A helical minibinder against a DUF7083 domain-containing protein

The target was a DUF7083 domain-containing protein from the hookworm Ancylostoma ceylanicum, possibly represented by only one of its domains. Its site was largely helical, combining hydrophobic surfaces with scattered acidic residues.

Target sequence: MTTVSDEQFQQLLVALASTLQGLPKEENQQSTSAADPAKQFDTLAGRIAQFCYDPDADITFEAWYRRHVDIFTSDAKLLDEATRICLLLHKLDAASYEKYVSFILPQTPQRVKFDDAVNMAVQLSIQ

Starting binder, 63 residues: QNSSALSRAARRAKKRLILLNIEVLERYAEKYAKSGDSEKSKKHLEQIKEVIDELIAELKKLN

Computed backbone of the complex, before any changes:
């Protein structure tokens, strides 16, 4: 009850160890234009507030995501899937991030499709 | 490869994800430490330490 199964624990270790491969690295060619993916990531990340789950204050993942939906769906469309997922996940608080990672096993966090990641986070935040 | 060109915000995001992963692992380590000193719990704690060490090494690469 207090711990996951041995299989789930091993899957968790793999998922947490491998999460880092999803960040952008190759497209940064020192461009100053707004179309530069690395520069666009910086701008979008700065416009997204840190998520801290607090249902007593009406701070849920769904409410938070809705406030930023234009950023994630329209402005971020130049980013690849793994980068869009990183944009989302790095804003989560630790408790929400743990629930998400545990829920998606055996998948790793950045290999889940962005729309699926949002739907799962909404489900977990409502619980 | 232009790894030094990783943006400041992207670098902070990567650091944040590493720290989130470490925090999750520390929460599991605390649970296994409280479960006693069974052979299984000791093995899990060793595995957690190994992954945390890997994540700290990745964190250091992001200077």
């Amino acid at each position: 009850m207090t711990t996951v199964s041995d299989e789930q624990f091993q899957q968790l270790l793999v998922a947490l160890a491998s999460t880092l491969q999803g960040l952008p690295k190759e497209e940064n060619q020192q461009s100053t234009s707004a179309a530069d993916p690395a520069k666009q990531f910086d701008t979008l990340a700065g416009r997204i507030a840190q998520f801290c789950y607090d249902p007593d204050a009406d701070i849920t993942f769904e409410a938070w995501y809705r406030r930023h939906v234009d950023i994630f769906t329209s402005d971020a469309k130049l980013l690849d899937e793994a980068t869009r997922i990183c944009l989302l996940l790095h804003k989560l608080d630790a408790a929400s991030y743990e629930k998400y990672v545990s829920f998606i096993l055996p998948q790793t966090p950045q290999r889940v499709k962005f729309d699926d990641a949002v739907n799962m986070a909404v489900q977990l935040s409502i619980q | 490869q232009n790894s030094s060109a990783l943006s400041r915000a992207a670098r902070r995001a990567k650091k944040r994800l590493i720290l989130l992963n470490i925090e999750v692992l520390e929460r599991y380590a605390e649970k296994y430490a409280k479960s006693g000193d069974s052979e299984k719990s000791k093995k899990h704690l060793e595995q957690i330490k190994e992954v945390i060490d890997e994540l700290i090494a990745e964190l250091k690469k992001l200077n």

The binder's first helix initially lay against target residues including Leu16, Phe41, His90, Tyr97 and Glu98, while its second ran along the target's N-terminal region from Asp6 to Leu20. All structures and outcomes were computed, and binding was never measured. Each round edited the best design so far, called the parent sequence.

Round 1. Binder leucine 20, which rested against target Ala94 and Tyr97 from the first helix, was changed to glutamate. Compared with the parent sequence, the edit was predicted to reduce affinity greatly. No reliable pose emerged, plausibly because a carboxylate was costly to strip of water against this nonpolar patch.

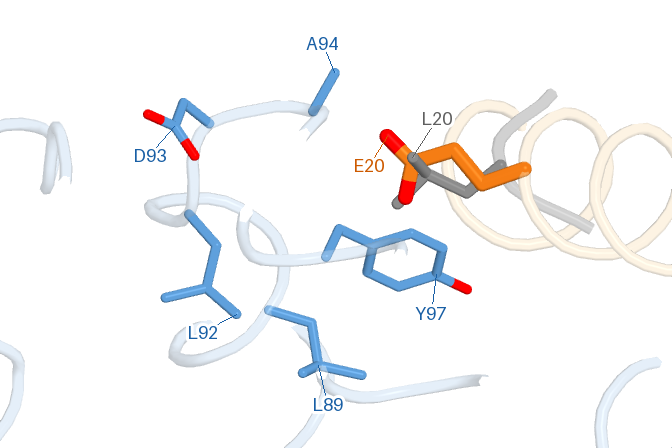
Binder leucine 20 to glutamate, with the old side chain in gray, the new in orange, and target residues including Leu89, Ala94 and Tyr97 in blue. Here and below, any dashes link polar atoms that lie close in one sampled model; the text counts only contacts that most of the models share.

Round 2. Binder leucine 20 to isoleucine was paired with asparagine 21 to tryptophan. Leu20 touched target Ala94 and Tyr97, while Asn21 lay against target Leu16 and Tyr97, hydrogen bonding to the former's backbone and to the latter. Predicted binding suffered severely. The binder could not be placed with confidence, and the effects of the two edits could not be separated in this round.

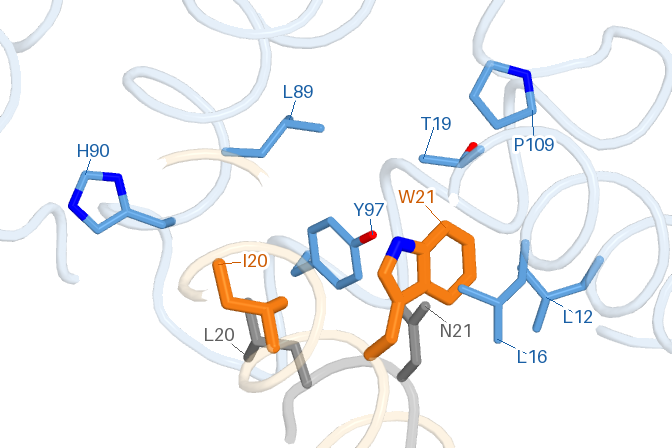
Binder leucine 20 to isoleucine and asparagine 21 to tryptophan, with target Leu16, Leu89 and Tyr97.

Round 3. Binder asparagine 21 to tryptophan was made alone, replacing the hydrogen-bonding partner of target Leu16 and Tyr97. The binder carrying it was predicted to underperform the parent sequence by a wide margin, again without a dependable pose. Tryptophan alone was thus sufficient for a large loss, probably because its bulky ring could neither fit nor reproduce the amide's hydrogen bonds.

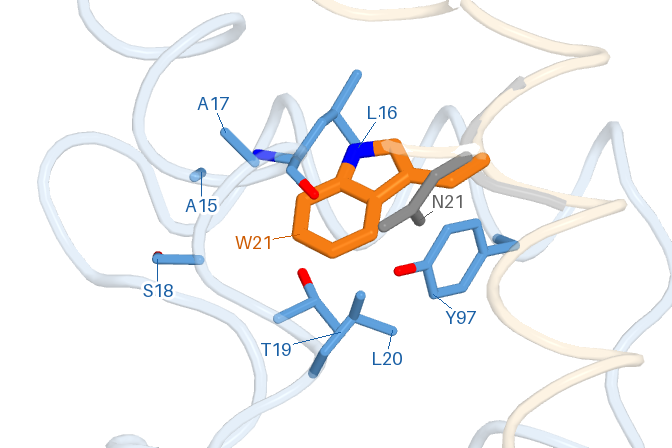
Binder asparagine 21 to tryptophan, superimposed on the earlier pose, with target Leu16, Thr19 and Tyr97.

Round 4. Binder arginine 8 to asparagine accompanied asparagine 21 to histidine. Arg8 only grazed target Asp42, whereas Asn21 bridged target Leu16 and Tyr97. Benchmarked against the parent sequence, the variant ranked lower for predicted binding. It adopted a different pose, with His21 against target Val101 and Pro109 and Asn8 lacking a stable partner. Loss of the compact amide at position 21 was the likelier cause, though neither edit was isolated.

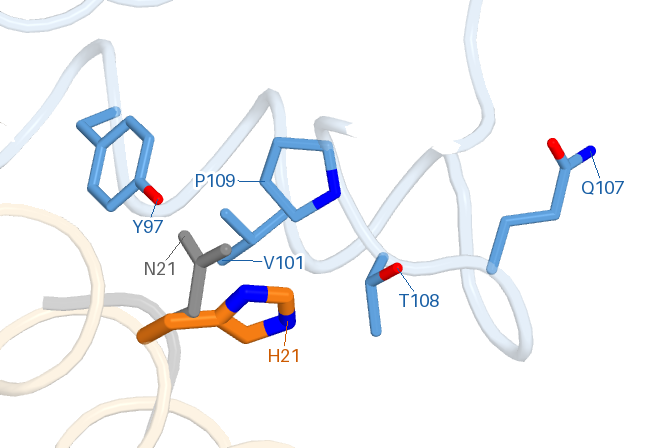
Binder asparagine 21 to histidine, with the earlier binder superimposed on the variant's pose, beside target Tyr97, Val101 and Pro109.

Round 5. Binder arginine 16 to valine and histidine 44 to arginine were assessed together. Arg16 lay against target His90 and hydrogen bonded to the backbones of His90 and Leu92; His44, on the second helix, hydrogen bonded to target Asp6 and touched Phe9. The variant was predicted to outperform the parent sequence, and both edits were carried forward. In a shifted pose, Val16 met target Phe41 and His90, while Arg44 stayed against target Phe9, formed a salt bridge with Asp6 and hydrogen bonded to the backbones of Val4 and Ser5. Binder Arg8 also paired with target Asp36, and binder Ala9 moved from target Asp42 to Pro37. Arginine's reach and charge plausibly suited the Asp6 region, but the gain belonged to the pair.

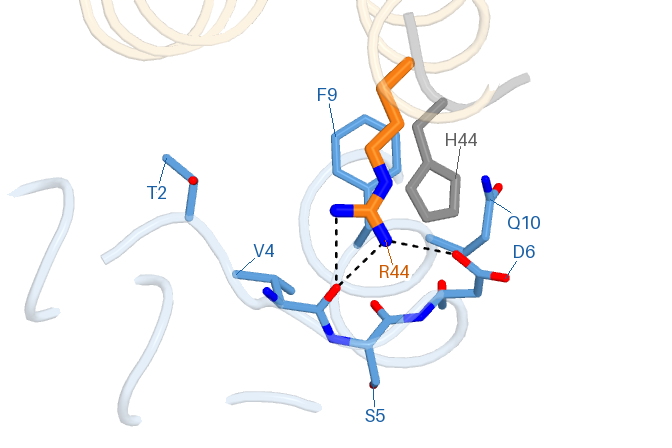
Binder histidine 44 to arginine, with target Val4, Ser5, Asp6 and Phe9.

Round 6. Binder arginine 8, now salt bridged to target Asp36, was changed to methionine. The edit was predicted to preserve affinity, and the parent sequence was retained, as after any tie. Met8 found no lasting contact, suggesting that the salt bridge had offered little net benefit.

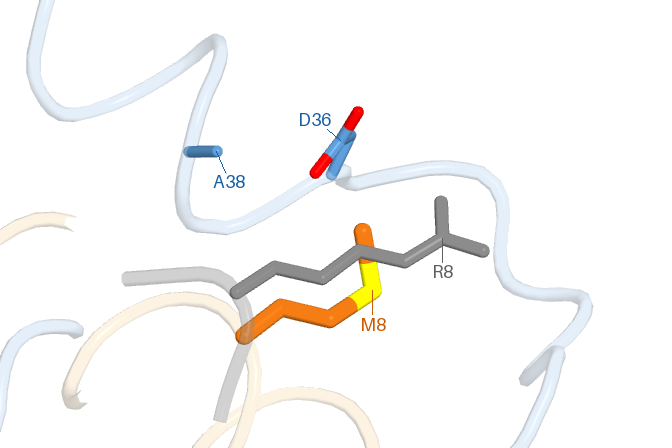
Binder arginine 8 to methionine, with target Asp36 and Ala38.

Round 7. Binder alanine 5 to tyrosine was combined with glutamine 47 to histidine. Ala5, in a loop, had no regular partner, while Gln47 touched target Phe9 and Leu13 and hydrogen bonded to Gln10. Modelled binding was essentially unaffected. Tyr5 brushed target Glu26, and His47 kept only the Leu13 contact, so the bond to Gln10 appeared dispensable.

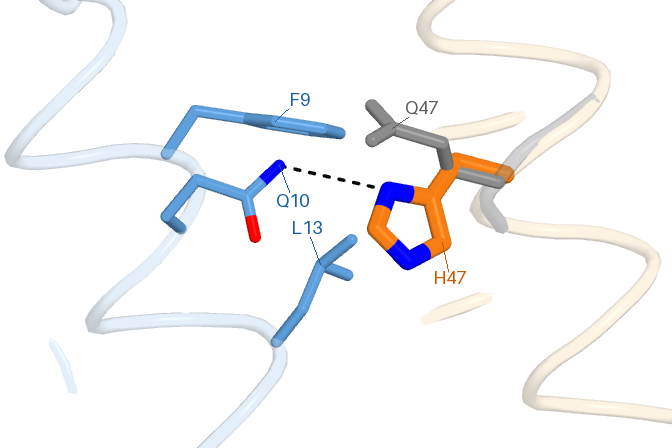
Binder glutamine 47 to histidine, with target Phe9, Gln10 and Leu13.

Round 8. Binder alanine 9, against target Pro37, was changed to glycine, and valine 16, against target Phe41 and His90, to serine. The resulting binder roughly matched the parent sequence in predicted binding. Gly9 skimmed target Ala38 and Phe41, Ser16 retained His90, and binder Asn21 gained a hydrogen bond to target Thr19. Valine therefore seemed inessential at position 16.

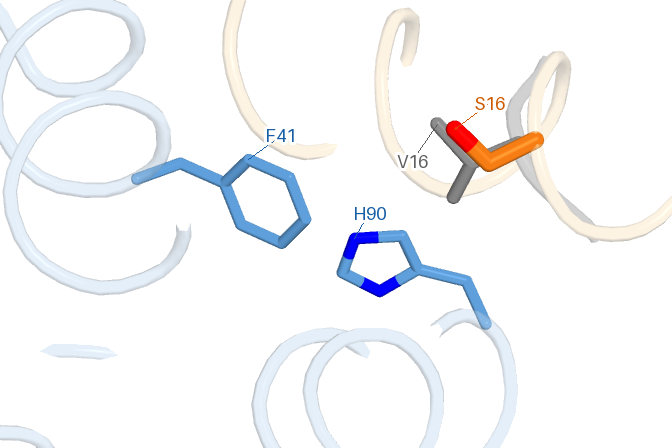
Binder valine 16 to serine, with target Phe41 and His90.

Round 9. Binder arginine 44, which engaged target Asp6, Phe9 and the backbones of Val4 and Ser5, was changed to alanine. Against the parent sequence, this variant ranked lower for computed binding. Ala44 still touched Phe9 but made neither the salt bridge nor the hydrogen bonds, implying that the guanidinium group's polar interactions mattered.

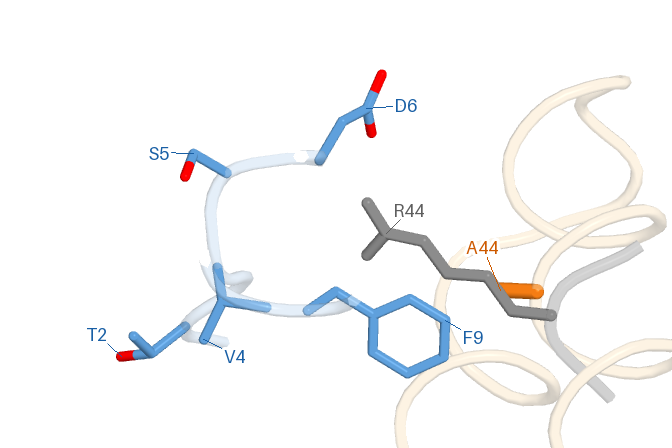
Binder arginine 44 to alanine, with target Val4, Ser5, Asp6 and Phe9.

Round 10. Binder isoleucine 48, which leaned on target Phe9 from the second helix, was changed to valine. The binder was predicted to perform like the parent sequence. Val48 still reached Phe9, so the smaller branched side chain apparently sufficed.

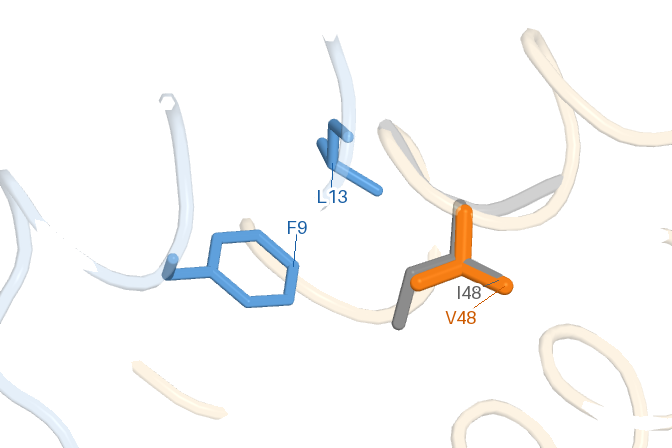
Binder isoleucine 48 to valine, with target Phe9 and Leu13.

Round 11. Binder tyrosine 32 to leucine came with glutamate 54 to glycine. Tyr32 lay against target Phe9, and Glu54 scarcely reached target Leu20. Together the edits were predicted to preserve affinity. Leu32 met target Met1, while Gly54 had no persistent contact. One hydrophobic contact may have substituted for another, and position 54 had little to lose at the interface.

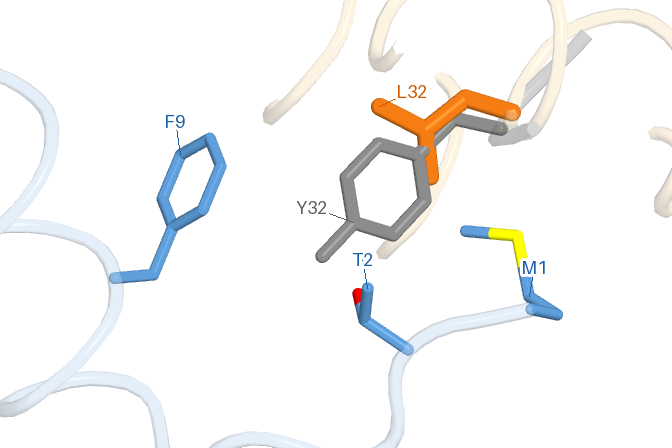
Binder tyrosine 32 to leucine, with target Met1, Thr2 and Phe9.

Round 12. Binder leucine 20, then against target Tyr97, was changed to aspartate, and leucine 25, against target Leu16, to valine. Predicted binding suffered greatly. In an altered pose, Asp20 still touched Tyr97, but Val25 had left Leu16 and only grazed target Val101 and Leu105. As in round 1, charge at position 20 was probably unfavorable, although the shorter side chain at 25 may have contributed.

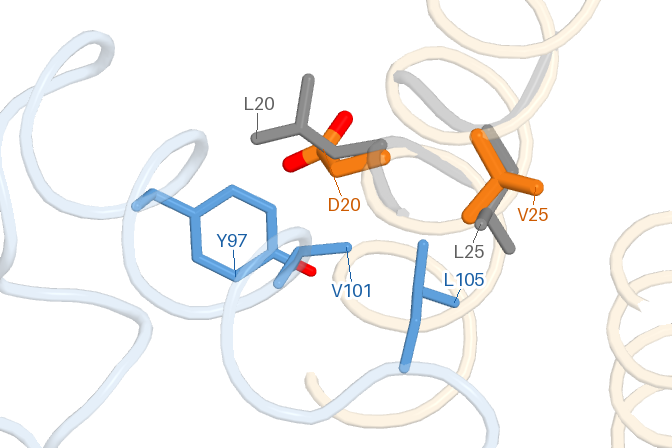
Binder leucine 20 to aspartate and leucine 25 to valine, with the earlier binder superimposed on the variant's pose, beside target Tyr97, Val101 and Leu105.

Round 13. Binder leucine 17, in contact with target Thr19, Cys86 and Tyr97, was changed to tyrosine. The binder carrying this edit approximately matched the parent sequence in modelled binding. Tyr17 kept Thr19 and Cys86 and exchanged Tyr97 for target Pro109 and Gln110, suggesting room for a larger side chain but no net reward.

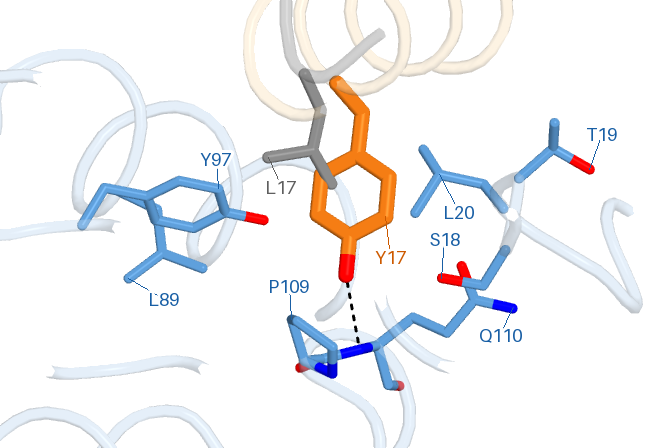
Binder leucine 17 to tyrosine, with target Thr19, Tyr97, Pro109 and Gln110.

Round 14. Binder arginine 12, which lay on target Phe41 and formed a salt bridge with Asp42, was changed to glutamate. The variant ranked about equally with the parent sequence for predicted binding. Glu12 remained on Phe41 but brought a like charge near Asp42. The contacts did not explain why this was tolerated.

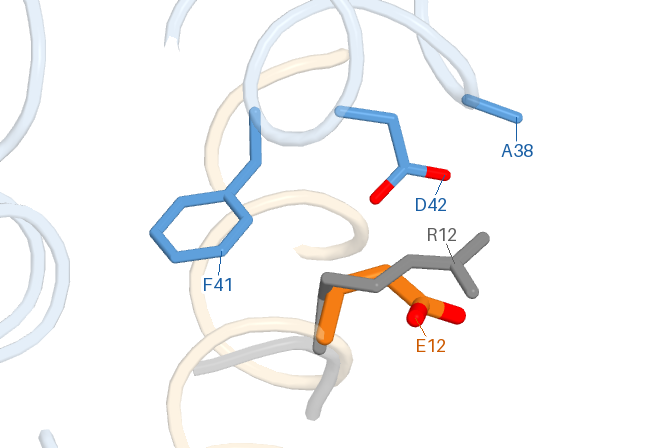
Binder arginine 12 to glutamate, with target Ala38, Phe41 and Asp42.

Round 15. Binder leucine 17 to glutamate was assessed with glutamate 23 to serine. Leu17 touched target Thr19, Cys86 and Tyr97, and Glu23 touched target Ala94. The binder was predicted to perform much like the parent sequence. Glu17 stayed against Thr19 and hydrogen bonded to target Gln110, while Ser23 only brushed Ala94. Access to a polar partner may have let position 17 accommodate a charge.

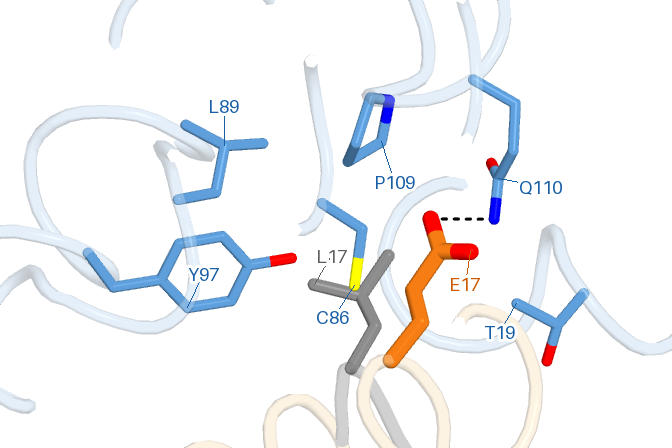
Binder leucine 17 to glutamate, with target Thr19, Cys86, Tyr97 and Gln110.

Round 16. Binder isoleucine 48, against target Phe9, was changed to methionine. Relative to the parent sequence, the edit was predicted to preserve affinity. Met48 reached target Leu13 as well as Phe9, while binder Gln47 lost its hydrogen bond to target Gln10. Taken with round 10, this suggested that the exact shape of the nonpolar side chain mattered little.

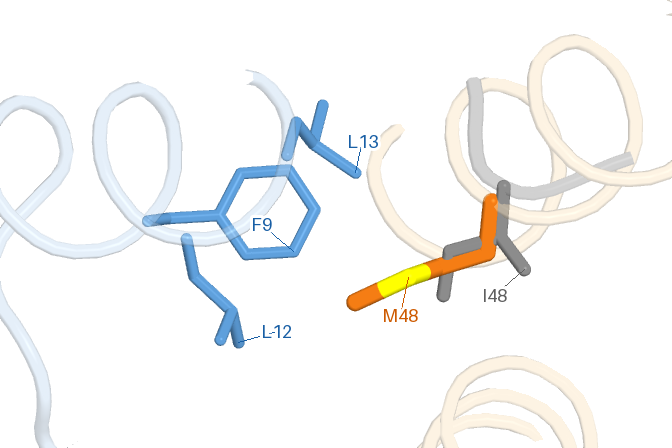
Binder isoleucine 48 to methionine, with target Phe9, Leu12 and Leu13.

Round 17. Binder arginine 8, paired with target Asp36 at the start of the first helix, was changed to proline. Predicted binding improved, and the edit entered the parent sequence. Pro8 settled against target Ala38, and binder Lys14 gained a hydrogen bond to the backbone of target Thr19. Since methionine had been neutral, removing the charge was an unlikely explanation. Proline, often well suited to a helix's first turn, may have stiffened this end while supplying a compact nonpolar contact.

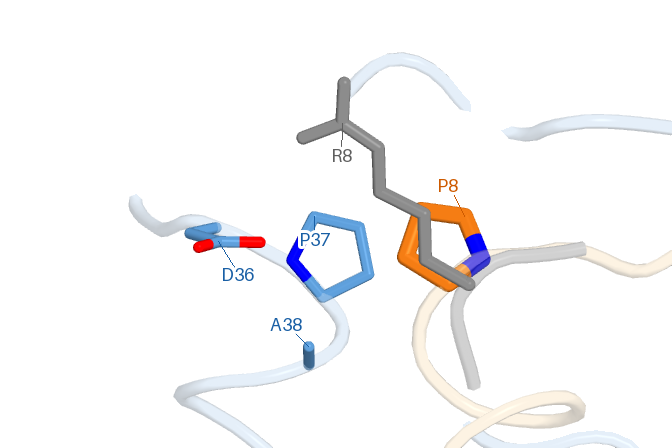
Binder arginine 8 to proline, with target Asp36, Pro37 and Ala38.

Round 18. Binder leucine 20, resting on target Ala94 and Tyr97, was changed to lysine. This binder was predicted to underperform the parent sequence. Lys20 lay against target His90 and Tyr97 and hydrogen bonded to the backbones of His90 and Leu92. Those bonds probably repaid only part of the cost of burying a charge.

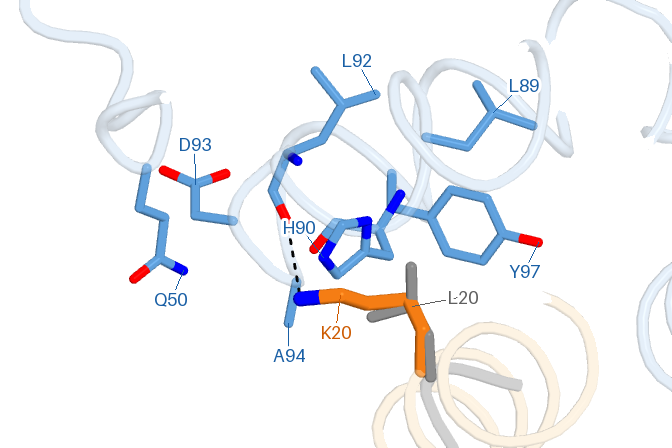
Binder leucine 20 to lysine, with target His90, Leu92, Ala94 and Tyr97.

The best design overall carried arginine 8 to proline, arginine 16 to valine and histidine 44 to arginine. It ranked far above the starting binder in predicted binding, and its interface was modelled with confidence.

Final binder: QNSSALSPAARRAKKVLILLNIEVLERYAEKYAKSGDSEKSKKRLEQIKEVIDELIAELKKLN

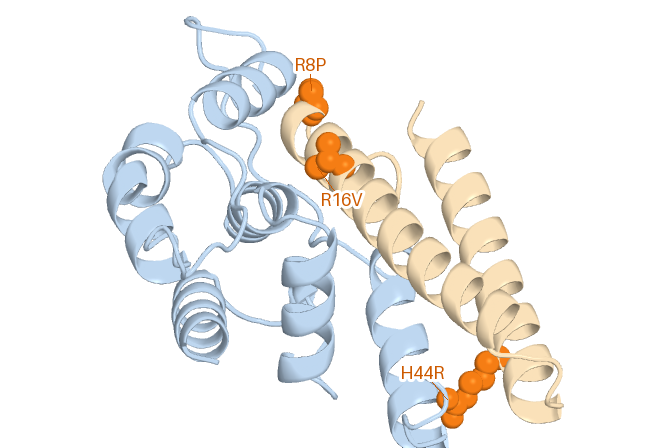
The final complex, with the target in pale blue, the binder in pale orange and the side chains that differ from the start as orange spheres.

The predictions favored a first helix anchored by binder Leu20 and Asn21: a nonpolar side chain against target Ala94 and Tyr97, beside a small amide hydrogen bonding to target Tyr97 and the Leu16 backbone. They also favored proline at binder position 8, against target Ala38, and a long, positively charged arginine at 44, reaching target Asp6 and the adjacent backbone. Binder position 48 accepted each nonpolar side chain tried against target Phe9, and positions 12, 16, 17 and 47 tolerated changes in chemistry. Binder Val24, Arg27 and Tyr28 engaged target Glu98 and its surroundings, but their importance went untested. On these predictions, the changes to avoid were a charge of either sign at binder position 20, a bulky ring at 21, and truncation of the arginine at 44.